Fitting a helical minibinder to a TetR-type protein

One lysine on a helix of the target is a meeting place for the starting binder: acidic side chains pair with its charged tip, while nonpolar ones lie against it. The target is a bacterial HTH tetR-type domain-containing protein, and the binder is a 73-residue miniprotein. All structures and outcomes here are computed predictions, and none has been tested experimentally.

Target sequence: MSPKIVDKEAKKREIIQAAIQMFAQNGIAKTKMIDIAQTAKIGKGTIYEYFHSKDDIFGQAFQHFYKDMQTILEKAITATDDPVEKLRLLFNISFSEFLESSGDLAKIIMDFWAEGMRNKDEKILGIINLKQIYAEYRFLISNILKEGIQKGVFKEVDTMSLAAILIAAMDGVTLQWIMEKDLLNIRQISNVLLDVLLDGIKK

Starting binder: GDNILIKIEKLLAKQEFEILRALVKGKKFSKEDKEKYMKEIDEFSKKNKKIKNGDDIEKLFKEVDELFKKIKS

That lysine is the target's K75. The binder's first helix runs across a largely helical site, from target R13 and Q17, over the nonpolar F65, I72 and F98, to A79 and L89. Its third helix also reaches R13 and K75. Each step makes one or more replacements in the template, meaning the best design so far, and is judged against it.

The first step is G26->N, in the binder's first helix. This variant's predicted binding outperforms the template's. Glycine makes no steady contact, whereas asparagine hydrogen bonds to the backbone of target A79 and to E85. Its short amide plausibly fastens this end of the helix. Far away, binder N3 also gains a hydrogen bond to target Q17. N26 enters the template.

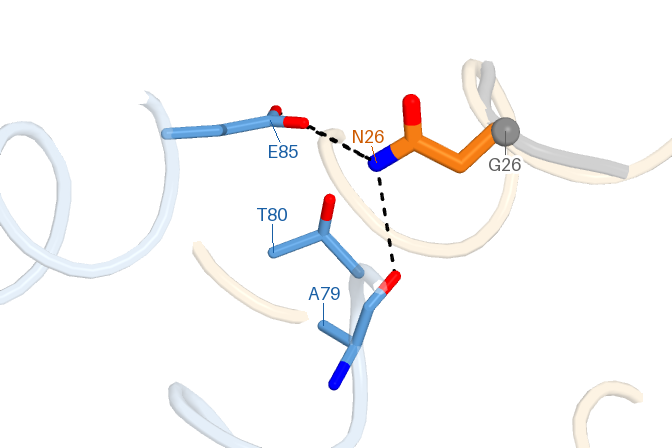
G26->N beside target A79, T80 and E85, with the old side chain in gray, the new one in orange and target residues in blue. In every panel, a dashed line is a polar contact in that particular model; some don't hold up in repeat predictions, and the text doesn't count them.

The next step, F68->E, lies in the third helix. In silico, it should sharply lower affinity. The phenylalanine rests against target K75, and with glutamate the model cannot place the binder reliably. Although an acid might seem a natural partner for lysine, the result suggests that a nonpolar surface against the lysine's hydrocarbon stem matters more here. F68 stays.

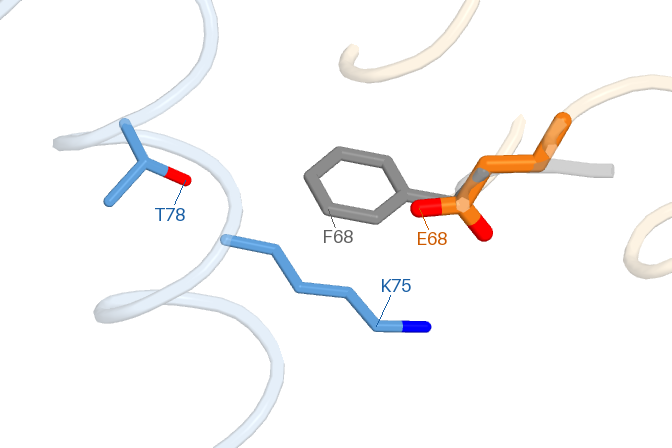
F68->E with target K75 and T78.

With N26->Q, predicted binding deteriorates severely. Glutamine offers the same amide that bonds to target A79 and E85, one methylene farther out, yet no dependable complex emerges. Lost hydrogen bonds alone cannot explain this, since glycine lacks them too. The longer side chain may simply not fit. The template keeps N26.

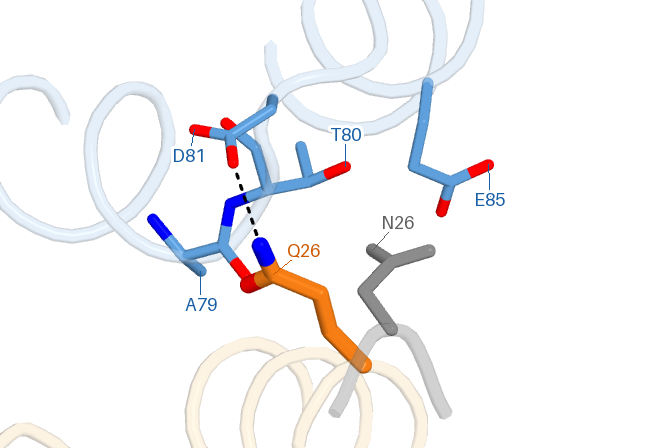
N26->Q with target A79, T80, D81 and E85.

The replacement E16->W, in the first helix, likely disfavors complex formation. Glutamate lies against target I72 and forms a salt bridge with K75. Tryptophan touches both but cannot pair with the charge, and binder N26 also loses its hydrogen bond to target E85. Added bulk appears a poor exchange for these polar interactions, and E16 is retained.

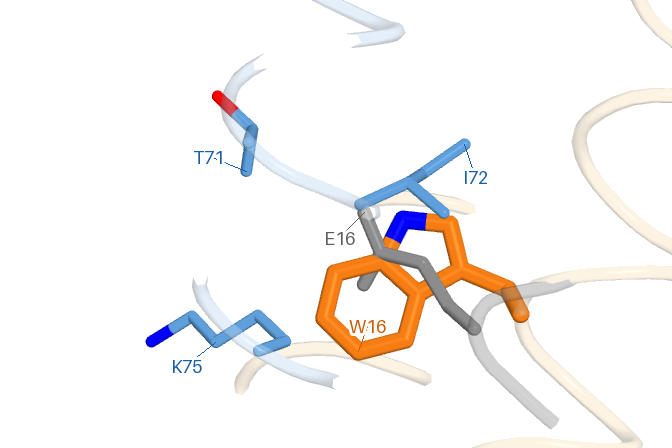
E16->W with target T71, I72 and K75.

The model suggests that K14->Y leaves affinity far lower than before. The binder's lysine forms a salt bridge with target E97, while the tyrosine variant finds no convincing position on the target. A flexible cation probably suits this acidic neighbor better than a rigid, neutral ring. K14 remains.

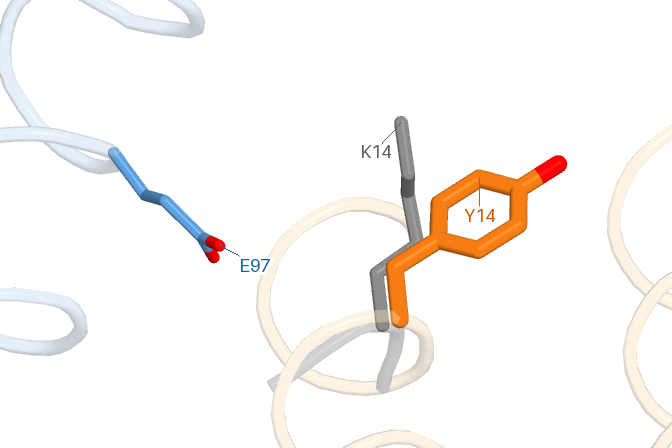
K14->Y with target E97.

In the L11->F variant, predicted recognition of the target is improved over the template. In this template, leucine, also on the first helix, rests on target S101. Phenylalanine keeps that contact and reaches M69, E97 and F98. The broader ring seems to fill a largely nonpolar space, outweighing the loss of the salt bridge from binder E58 to target R13. F11 is carried forward.

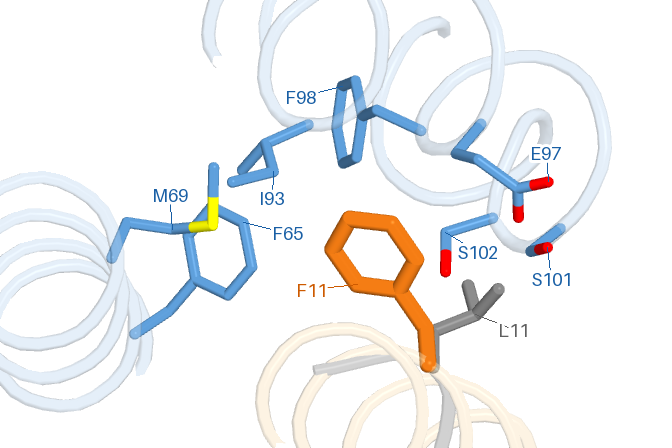
L11->F among target F65, M69, I93, E97, F98, S101 and S102.

The following step combines F11->L, I19->V and A22->L, and its computed binding underperforms the template's. Leucine at binder position 11 gives up target M69 and E97. Valine at 19 holds K75 and A76 but loses I72 and I93. Leucine at 22 spreads over A79, T80, E85 and L89, where alanine only grazes A79. Undoing the preceding gain probably contributes, but the shares of the other replacements are unknown. None is kept.

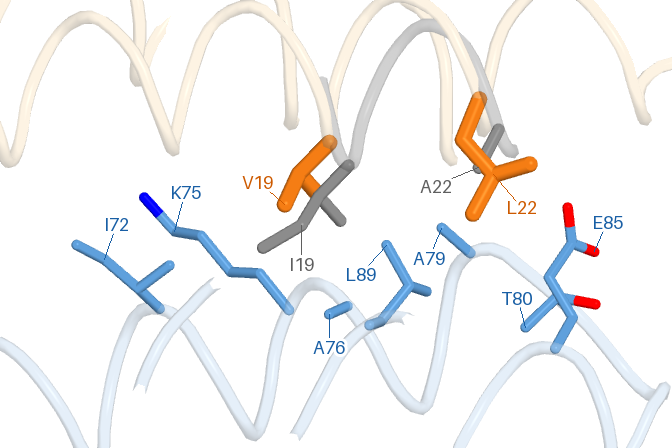
I19->V and A22->L with target I72, K75, A76, A79, T80, E85 and L89.

In silico, L12->K should not appreciably alter affinity. The binder's leucine contacts target F65, D68, M69 and I72. Lysine keeps D68 and I72 and adds a salt bridge to D68, which fits a position bordering both nonpolar and acidic surface. Elsewhere, binder L5 and E9 lose target R13, and binder Q15 loses I72. Gains and losses apparently cancel, and the template is unchanged.

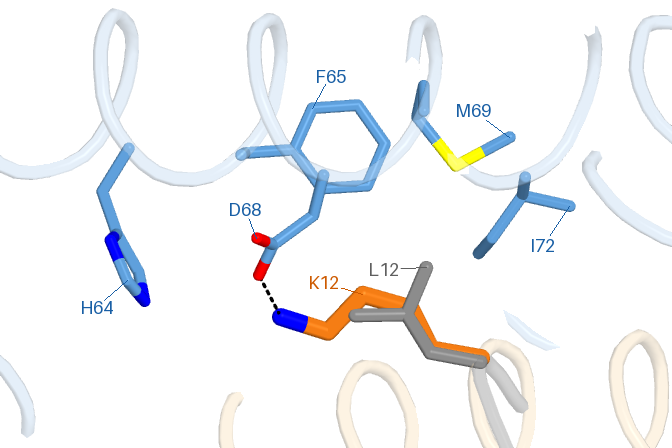
L12->K with target H64, F65, D68, M69 and I72.

For I6->L, near the start of the first helix, predicted binding improves. Both side chains merely brush target R13, so the contacts do not explain the gain. Leucine generally favors helices more than the beta-branched isoleucine does, and it may steady the binder itself. L6 joins the template.

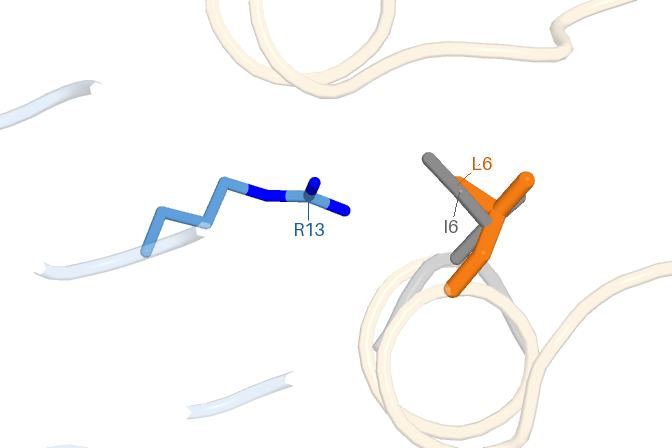
I6->L with target R13.

The same exchange nearby, I4->L, likely leaves complex formation about as it was. Isoleucine lies against target I20, Q21 and D104, and leucine against I20 and L105. Binder I8 picks up target F98 and binder A22 picks up L89, while binder F11 loses M69, E97 and S101. The contacts seem to be redistributed without net benefit, so I4 stays.

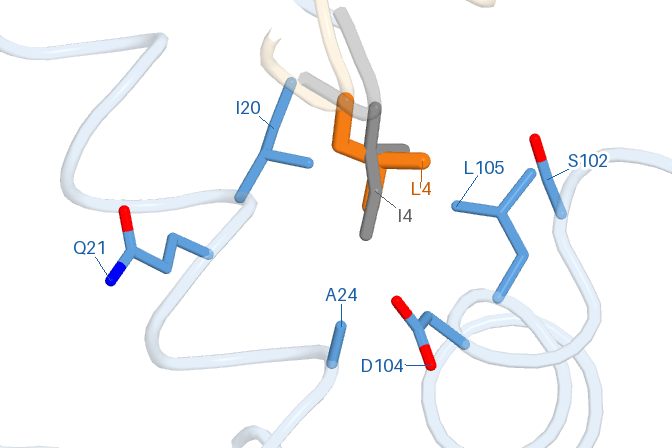
I4->L with target I20, Q21, A24, S102, D104 and L105.

The model suggests that K7->I leaves affinity much lower than before. Either side chain only skims target S101 and S102, and although binder F11 loses target M69, the contacts hardly account for so large a drop. A branched, nonpolar residue may be ill suited to this polar edge of the site. K7 is retained.

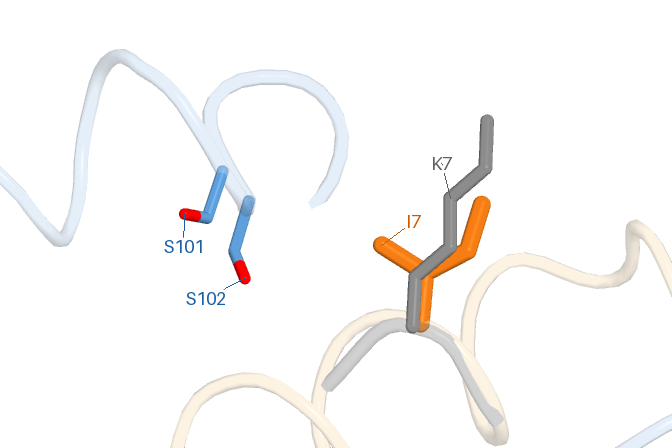
K7->I with target S101 and S102.

In the variant combining L12->K, E18->L and A22->M, predicted recognition is poorer than in the template. K12 again trades target F65 and M69 for a salt bridge with D68. L18 reaches target L89, where glutamate has no steady partner, and M22 covers A79, T80 and L89. However, binder E16 and I19 both lose target I72, and binder L5 loses R13. New packing at one end may unsettle the middle of the helix, though no single replacement can be blamed. All are discarded.

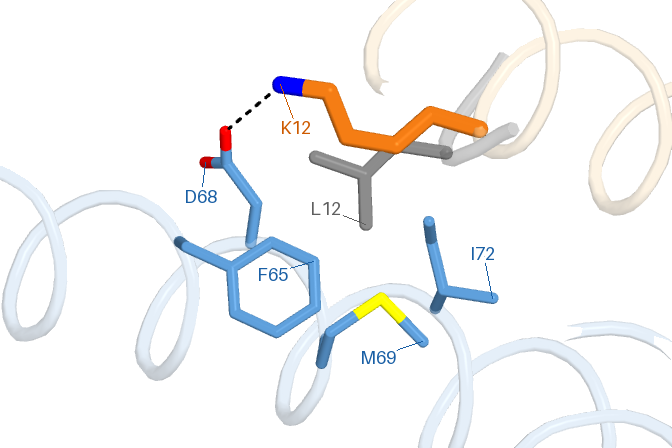
L12->K with target F65, D68, M69 and I72.

The I19->P variant is predicted to underperform the template in binding. The binder's isoleucine spans target I72, K75, A76 and I93, whereas proline reaches only K75 and A76. Proline also lacks the backbone NH that a helix needs, and distortion could explain the wider changes: binder A22 gains target A79, but binder E16 loses I72, N26 loses T80, and D65 loses its salt bridge to K75. I19 remains.

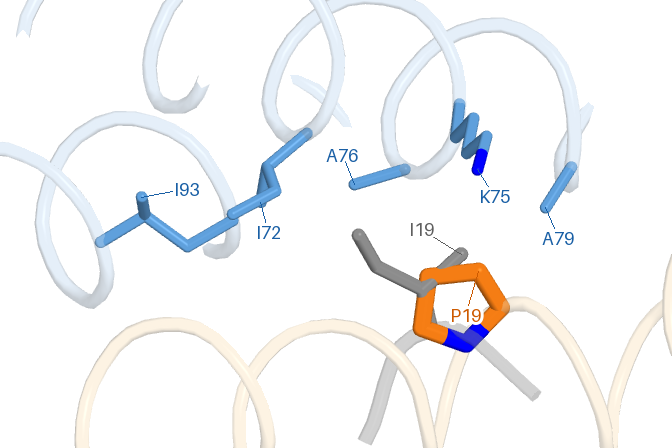
I19->P with target I72, K75, A76, A79 and I93.

Another step joins L12->K, Q15->A and K47->E, which in silico should raise affinity. K12 pairs with target D68 as before. Alanine at binder position 15 keeps target I93 and relinquishes I72, while position 47, in the second helix, has no steady contact in either form. Binder F11 now reaches target F65 and I93, and binder K7 forms a salt bridge with D104, although binder L5 and E9 lose R13 and E16 loses I72. The small alanine may let the helix settle differently, but since L12->K alone is neutral and the others are not tested singly, the credit belongs to the set. All three enter the template.

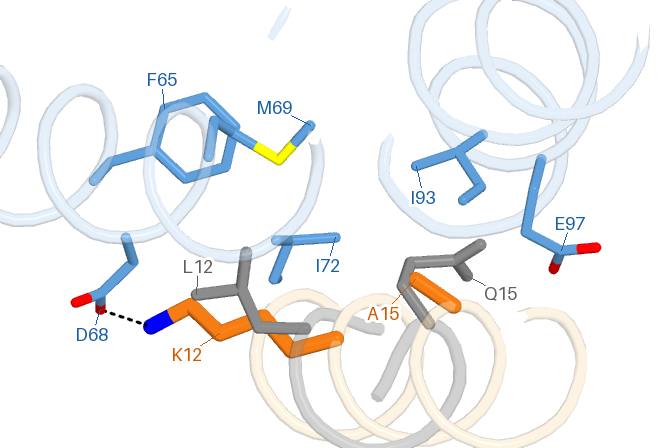
L12->K and Q15->A with target F65, D68, M69, I72, I93 and E97.

With A22->M alone, predicted binding persists essentially unchanged. The binder's alanine touches target L89, and methionine adds A79, T80 and E85, while binder L5 gains a backbone hydrogen bond to target Q17. More contact need not make a better design: ordering a flexible side chain at the rim may cost as much as it returns. A22 stays.

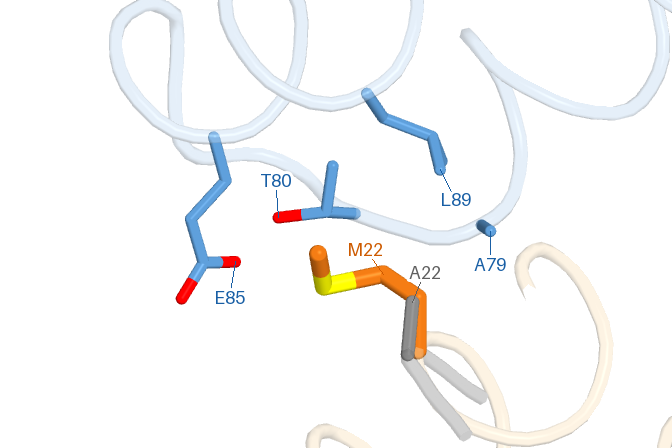
A22->M with target A79, T80, E85 and L89.

Together, K14->V, E18->Q and I19->L likely disfavor complex formation. V14 still touches target E97 but cannot form the salt bridge. Q18 removes a negative charge near E97 and hydrogen bonds to target N92, and L19 keeps isoleucine's partners. Binder A15 gains target I72, while binder K7 loses its salt bridge to D104. The missing charge pairs are a plausible cause, consistent with K14->Y, though the replacements cannot be separated. The template stands.

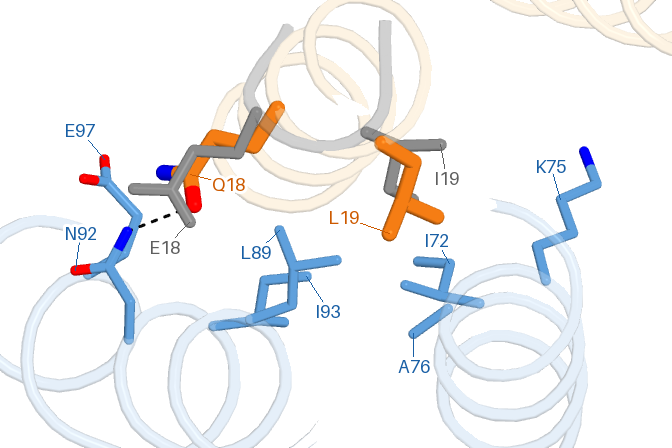
I19->L and E18->Q with target I72, K75, A76, L89, N92, I93 and E97.

The best design overall carries I6->L, L11->F, L12->K, Q15->A, G26->N and K47->E. It is predicted to bind far better than the starting design, with a confidently modelled interface.

Final binder: GDNILLKIEKFKAKAEFEILRALVKNKKFSKEDKEKYMKEIDEFSKENKKIKNGDDIEKLFKEVDELFKKIKS

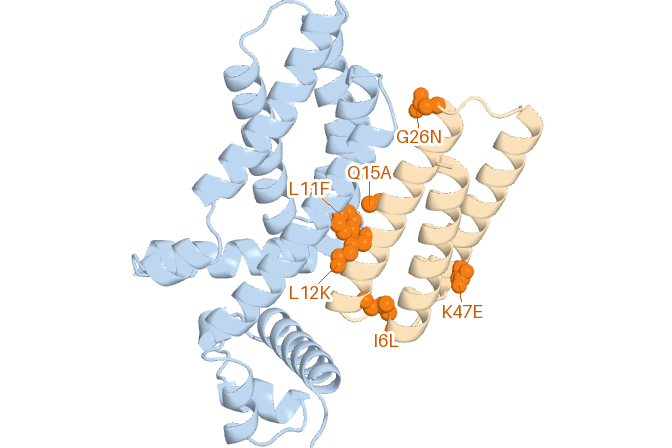
The whole final complex, with the target in pale blue, the binder in pale orange and the side chains that differ from the start as orange spheres.

For this target, the predictions favor one long, unbroken helix with a nonpolar face. Binder F11 supplies an aromatic ring among target F65, M69, I93 and F98, and I19 bridges I72, A76 and I93. Aliphatic residues at binder positions 4 and 8 cover target I20 and L105, and L23 meets A79. Leucine is preferred at position 6, despite little contact.

Around that face, the predictions favor matched charges: binder K7 near target D104, K14 opposite E97, and E16 opposite K75, which also needs the ring of binder F68. Binder K12, facing target D68, helps only in company with A15 and E47. At position 26, the short amide of asparagine suits target A79 and E85.

The replacements to avoid are isoleucine at binder position 7, tyrosine at 14, tryptophan at 16, proline at 19, glutamine at 26 and glutamate at 68. Enlarging position 22 adds contact without any predicted reward.